Biochemist: What is the starting design, and how does it sit?

Structural biologist: It is a nanobody against an anti-sigma factor antagonist from Spirochaetales. All structures and binding effects here are inferred by computation, not observed.

Biochemist: The target reads: MELKIRKQGEIYIIDVSGDMDLYNTNQLKELFMKMLAKNIERFIINLENVSYIDSSGVGTLINIFSTVKQKNLKFYLANVHGTTKKVLELTKLMGFFPIAPSVEEALGAMQ

The nanobody, numbered sequentially, reads: DVQLQASGGGSVQAGGSLRLSCVASQNIVGRFIWGWYRQVPGSQRERVALIVADFIEYAGSVEGRFTISRDNAKNSIYLQMNNLKPEDSAVYYCRAFLRRDYWGQGTQVTVSS

Structure prediction before any mutation:
Amino acid sequence: MELKIRKQGEIYIIDVSGDMDLYNTNQLKELFMKMLAKNIERFIINLENVSYIDSSGVGTLINIFSTVKQKNLKFYLANVHGTTKKVLELTKLMGFFPIAPSVEEALGAMQ
Amino acid sequence: DVQLQASGGGSVQAGGSLRLSCVASQNIVGRFIWGWYRQVPGSQRERVALIVADFIEYAGSVEGRFTISRDNAKNSIYLQMNNLKPEDSAVYYCRAFLRRDYWGQGTQVTVSS
């Protein structure tokens, strides 16, 4: 798993690349917690380059969004596709997350 | 390939309890997404419980009465069903999924008034 942070105004974009699984998904959670400690309040998780996700990966996204929601912060998933989309559809979690088709659309929704 | 064996169904009076078990043929319990589903003849299967890592969700009709759990050491998922009602009568199926869908063969639960 590779993680890149981009900033657009006060909105932070986390670009996730590779697999989101039991062995690596804690990296994303740790990065998110560090960003919260720096008082970041607007997050986009870009899933464009995610090739595989398991139950631990989905669980991490649920945990992050639940934390954001509890703290009344702003959050979007962007570019939900492929295996990630299939898993979210089969679990009926597509409606659980705020999802945008692209990072650009997620940025627009958070302005 | 993964095979799921569901068991623990039976007949019980209203207010009673049953514990369903689903045993996987491989040690996959911690990685897969798991659900318990039920079906009455002529209806679609409905999900009654979902477990994703530490996240658990129940159908509103069973919340507070049913508990899903897992035991990785036994390759097993469970459904504890308490305070059973006649409307809980159905065939219960366990489901494991990630890239592929795996279903147990079903176990009948019958609740008498």

Structural biologist: Its CDR1 backbone hydrogen-bonds to target Ser55, while Ile33 rests on target Ser55 and Thr91. CDR2 covers the target's helical Val58, Ile62 and Thr91, and CDR3 reaches its Tyr52, Asp54, Lys86 and Leu90. Framework Arg47 bonds to the target's Thr91 backbone.

Biochemist: How does a variant with G30L and F32Y, both in CDR1, bind by comparison?

Structural biologist: More tightly, by prediction, so it becomes the working design. Position 30 keeps its backbone bond to target Ser55, and position 32 still only grazes that serine. Between them, Arg31 gains a salt bridge to target Asp21. The loop may be better positioned, but neither mutation can be credited alone.

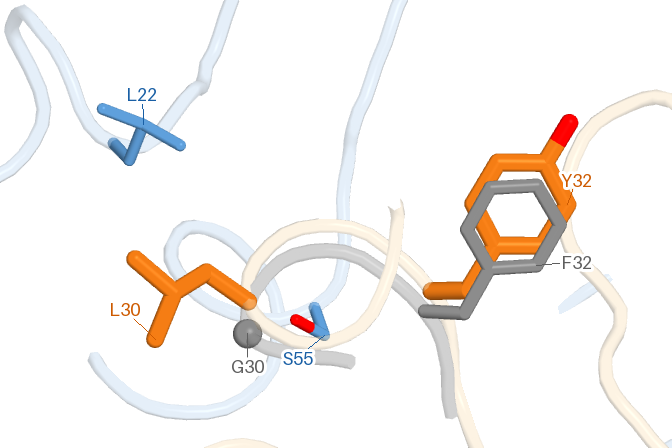
G30L and F32Y near target Leu22 and Ser55, with old side chains gray, new ones orange and target residues blue. Only one of the repeated predictions is pictured each time, with dashes for its possible hydrogen bonds; only those that persist from model to model count as bonds in the text.

Biochemist: Does L30F reduce affinity?

Structural biologist: Yes, the predicted drop is large. Leu30 bonds to target Ser55 through its backbone, whereas the phenylalanine variant has no reliable placement, leaving the cause unclear.

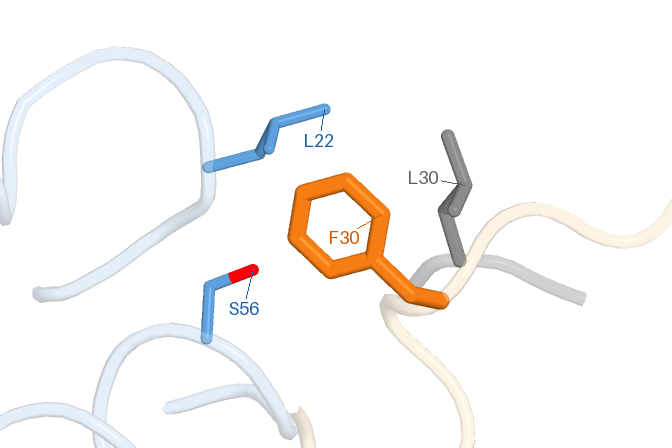
L30F near target Leu22 and Ser56.

Biochemist: Does Y32E retain, exceed or fall short of the working design's binding?

Structural biologist: It is predicted to fall short. Glu32 makes a backbone bond to target Ser55, which tyrosine only brushes, but Arg31 loses its bridge to target Asp21. A negative charge may be unwelcome near this acidic patch.

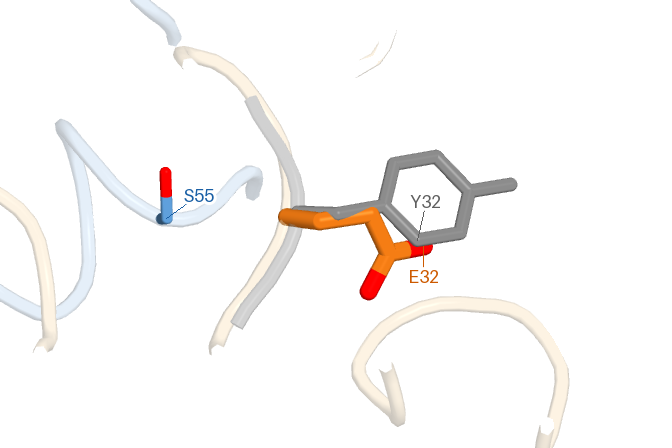
Y32E beside target Ser55.

Biochemist: Your verdict on R99W in CDR3: tighter, looser or the same?

Structural biologist: Much looser, as modelled. Like arginine, tryptophan lies against target Tyr52, and it adds target Thr83, but binder Leu50 leaves target Thr91. The bulky ring may shift the nanobody's seating.

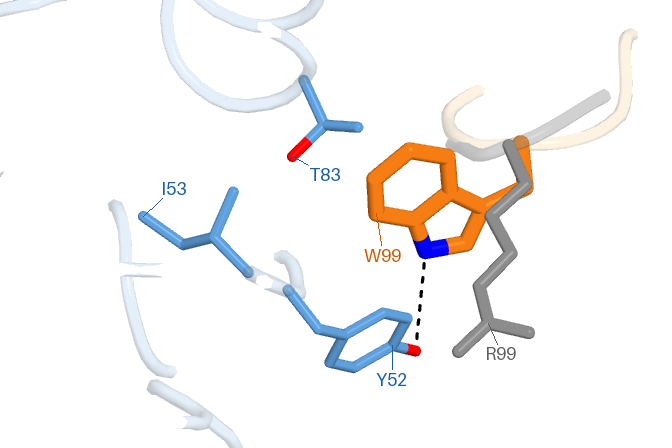
R99W with target Tyr52, Ile53 and Thr83.

Biochemist: After L98N, does the nanobody attach better?

Structural biologist: No, it is expected to attach far less well. Leu98 in CDR3 rests on target Tyr52 and Asp54, and with asparagine the pose becomes uncertain. A polar amide probably replaces that nonpolar surface poorly.

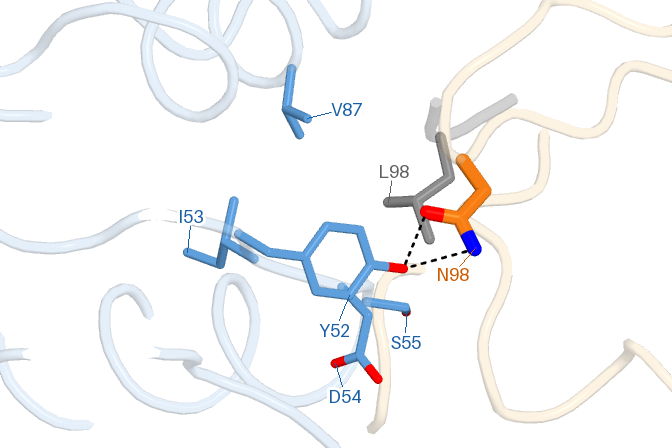
L98N near target Tyr52, Asp54 and Val87.

Biochemist: How does predicted affinity change with R31K and I33H together?

Structural biologist: It falls steeply, and no dependable pose emerges. In the working design, Arg31 bridges target Asp21 and Asp54, and Ile33 sits against target Ser55 and Thr91. Lysine keeps the charge while histidine makes a hydrophobic position polar, but this pair cannot separate their effects.

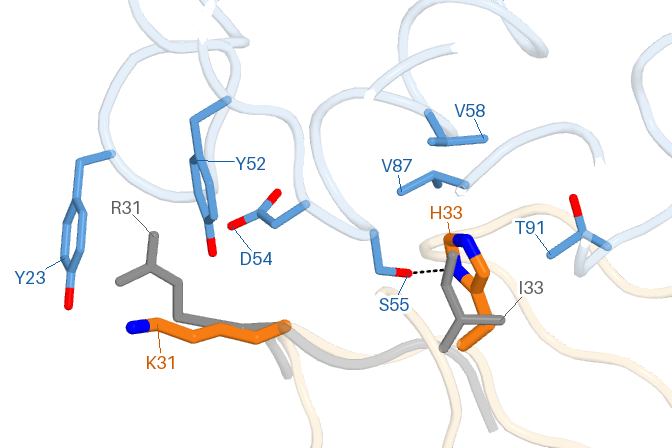
R31K and I33H near target Asp54, Ser55, Val58 and Thr91.

Biochemist: How does the F55I variant compare?

Structural biologist: It is predicted to bind far more weakly. Phe55 in CDR2 covers target Ile62 and Leu93, while the isoleucine variant cannot be placed with confidence. Both are hydrophobic, so the ring's reach or flat shape may matter.

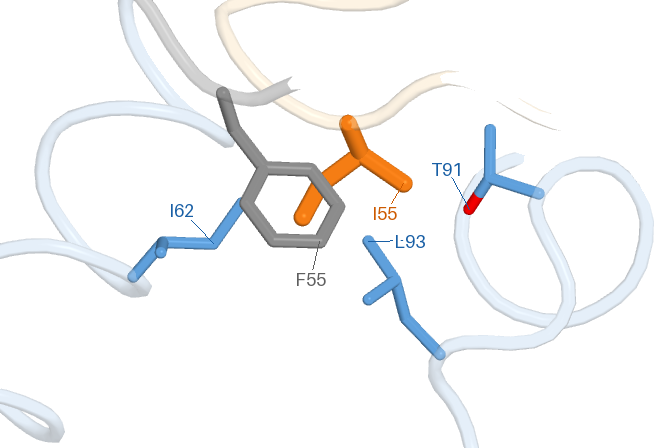
F55I with target Ile62, Thr91 and Leu93.

Biochemist: Does R31K with L98G lower affinity?

Structural biologist: Yes, in the prediction. Lys31 keeps a backbone bond to target Ser55 but trades both salt bridges for contact with target Tyr23. Gly98 gives up leucine's packing and hardly reaches target Tyr52. Either mutation could be responsible.

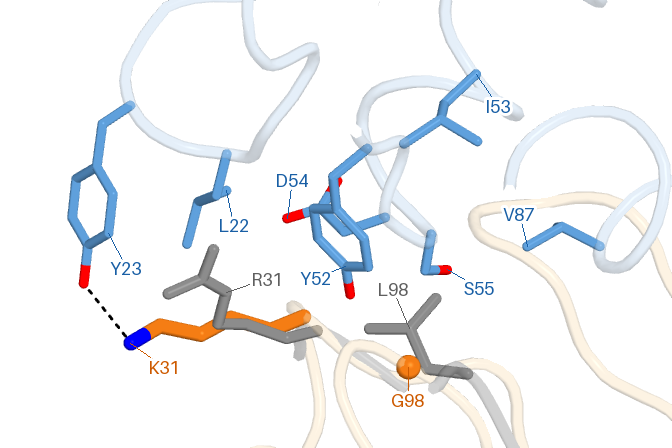
R31K and L98G near target Tyr23, Tyr52, Asp54 and Ser55.

Biochemist: Does L30Y match, beat or trail the working design?

Structural biologist: Its computed binding trails. Tyr30 keeps the backbone bond to target Ser55 and adds packing on target Leu22, yet binder Leu50 comes off target Thr91. As with phenylalanine, a ring seems a poor fit here.

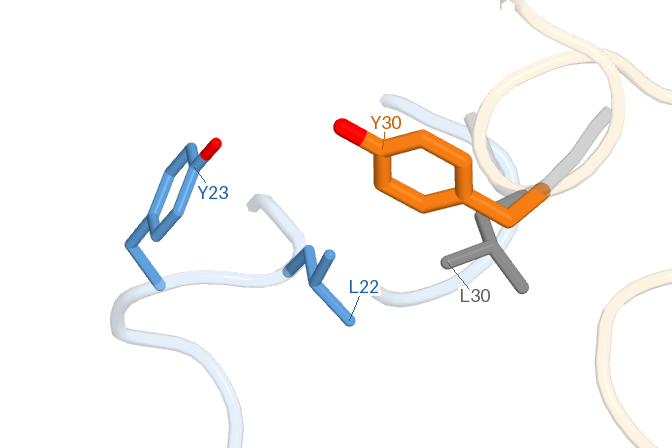
L30Y beside target Leu22 and Tyr23.

Biochemist: Is R31Y tighter, looser or the same?

Structural biologist: Far looser, by prediction, with no trustworthy pose. Tyrosine cannot form arginine's salt bridges to target Asp21 and Asp54, and its rigid ring may also be hard to accommodate.

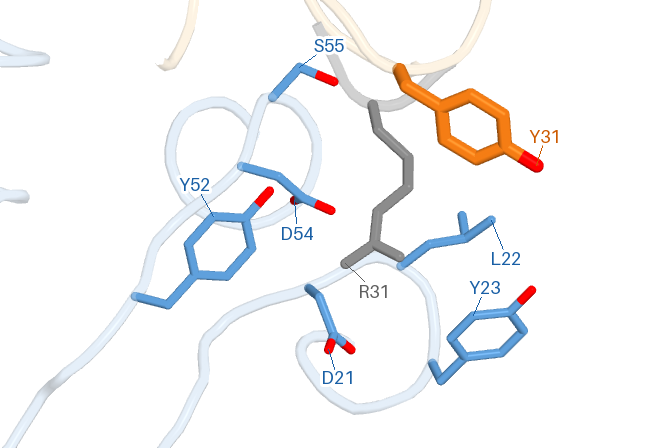
R31Y near target Asp21, Tyr23, Asp54 and Ser55.

Biochemist: Do L30I and Y32F improve attachment?

Structural biologist: No, modelled attachment is much poorer, and the placement is unresolved. One mutation moves a branch closer to the backbone, and the other removes a hydroxyl. Leu30's backbone bond and Tyr32's slight touch on target Ser55 don't explain so large a loss.

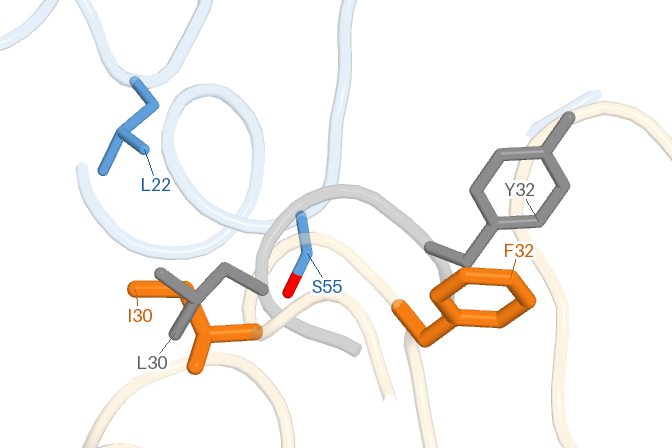
L30I and Y32F near target Leu22 and Ser55.

Biochemist: What happens to predicted affinity with L30T?

Structural biologist: It falls. Threonine keeps the backbone bond to target Ser55, so the contacts offer no explanation. Its branching next to the backbone might alter the loop's preferred shape.

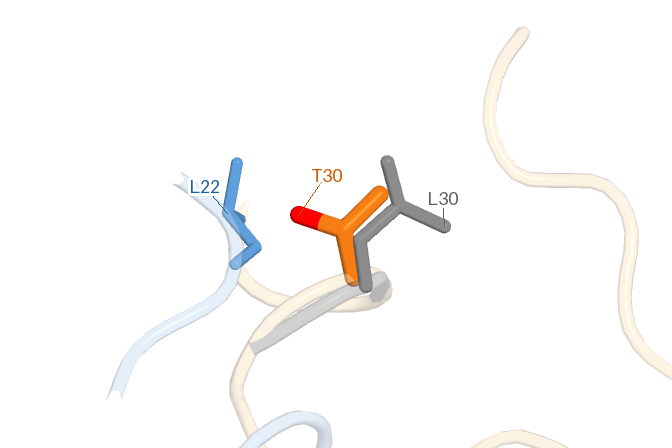
L30T beside target Leu22.

Biochemist: How does the L98A variant bind?

Structural biologist: More weakly than the working design, in the model. Alanine only skims target Tyr52 and Val87, losing leucine's packing on Tyr52 and Asp54. CDR1 also loses its bridge to target Asp21 and some bonds to Ser55. Position 98 apparently needs nonpolar bulk.

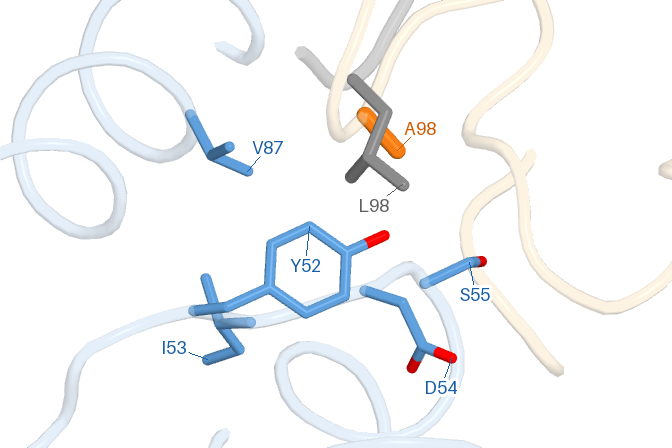
L98A near target Tyr52, Asp54 and Val87.

Biochemist: Does R99N reduce affinity?

Structural biologist: No, it raises predicted affinity and is carried forward. Arginine's packing on target Tyr52 gives way to a backbone bond to target Lys86, also present in the starting design. A small, neutral residue may settle near that lysine more easily than arginine or tryptophan.

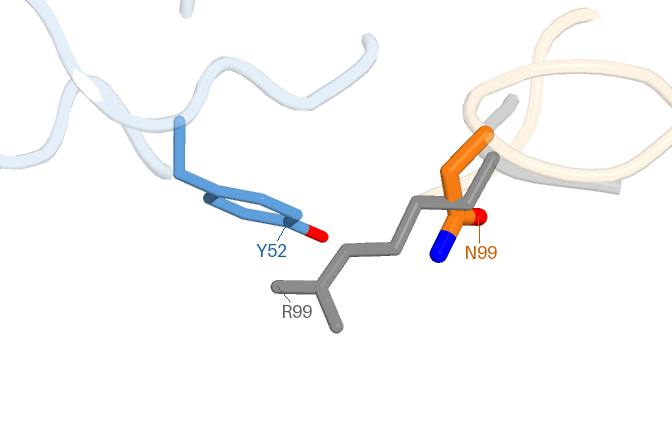
R99N beside target Tyr52.

Biochemist: Does R95W keep, exceed or fall short of that binding?

Structural biologist: It falls far short, by prediction. Tryptophan presses on target Leu90, which Arg95 in CDR3 scarcely meets. However, Arg31 loses its bridge to target Asp21 and the bonds to target Ser55 rearrange, suggesting that the ring displaces the loops.

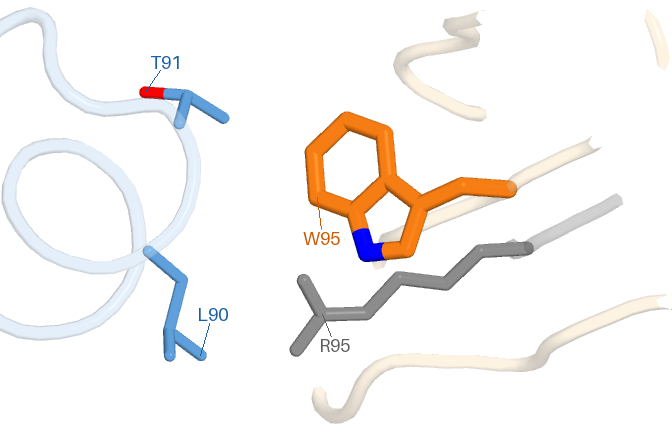
R95W with target Leu90 and Thr91.

Biochemist: And the verdict on V52S?

Structural biologist: Much looser, as computed, and the pose is uncertain. Val52 in CDR2 nestles against target Ser55, Val58 and Ile62. Serine is smaller and polar, so it probably leaves this largely hydrophobic patch poorly covered.

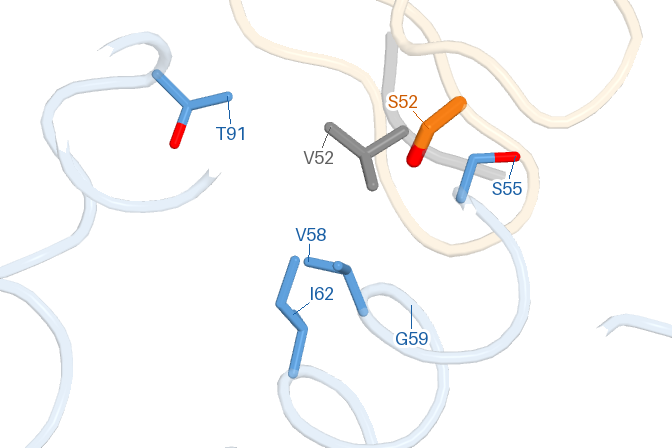
V52S laid onto the earlier design's pose, near target Ser55, Val58 and Ile62.

Biochemist: With F97M, does the nanobody attach better?

Structural biologist: Yes, far better in the prediction, and this becomes the working design. Methionine in CDR3 covers target Leu90 and Thr91, as phenylalanine does. Binder Ile33 now reaches target Val58, Leu50 moves from target Thr91 to Leu93, and Tyr32 bonds to target Ser55 as other CDR1 bonds there lapse. The flexible side chain may let its neighbours seat more snugly.

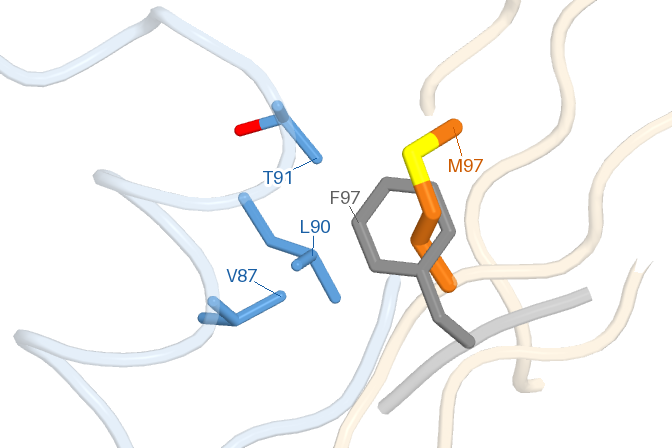
F97M with target Val87, Leu90 and Thr91.

Biochemist: What does R95Y do to predicted affinity?

Structural biologist: It drops sharply. Arg95 now lies against target Leu90, while the tyrosine variant finds no convincing pose. With the tryptophan result, this suggests the position prefers a flexible or charged side chain to a ring.

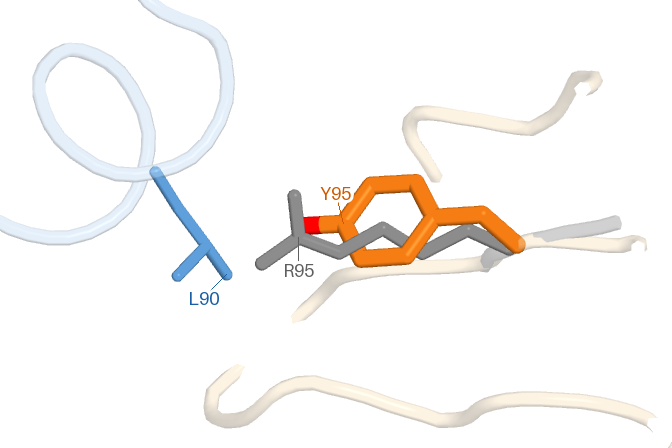
R95Y laid onto the earlier design's pose, beside target Leu90.

Biochemist: How does R31K alone compare with the working design?

Structural biologist: It is predicted to bind about equally, so arginine stays. Lysine keeps the backbone bond to target Ser55 but loses both salt bridges and the packing on target Leu22, and binder Tyr32 loses its bond to Ser55. Those bridges therefore look dispensable in this design.

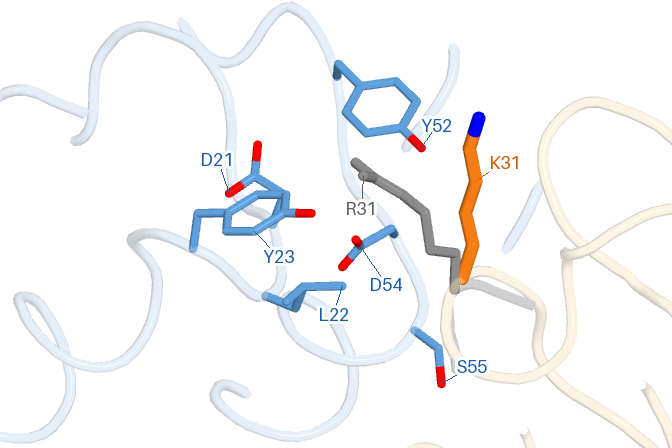
R31K near target Asp21, Leu22, Asp54 and Ser55.

Biochemist: Which design is best overall?

Structural biologist: The one carrying G30L, F32Y, F97M and R99N. It is predicted to bind far better than the start, with a confidently modelled interface.

Its sequence is: DVQLQASGGGSVQAGGSLRLSCVASQNIVLRYIWGWYRQVPGSQRERVALIVADFIEYAGSVEGRFTISRDNAKNSIYLQMNNLKPEDSAVYYCRAMLNRDYWGQGTQVTVSS

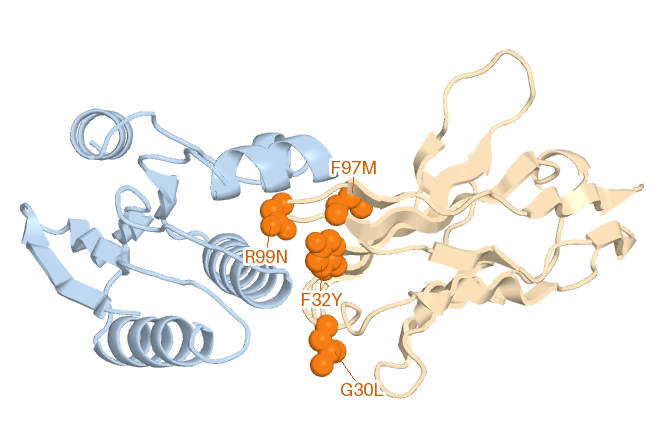
The final complex, with the target pale blue, the nanobody pale orange and side chains that differ from the start as orange spheres.

Biochemist: So what does this target want from a binder?

Structural biologist: The predictions favor hydrophobic cover for its helical Val58, Ile62, Leu90, Thr91 and Leu93, supplied by binder Ile33, Leu50, Val52, Phe55 and a flexible Met97. They also favor backbone bonds to target Ser55, leucine at binder position 98 against target Asp54, and a small polar residue at 99 near target Lys86. Position 31, by the target's aspartates, suits a long, positive side chain, and does best flanked by Leu30 and Tyr32. Avoid rings at binder positions 30, 31 and 95, tryptophan at 99, glutamate at 32, isoleucine at 55, and small or polar replacements at 52 and 98.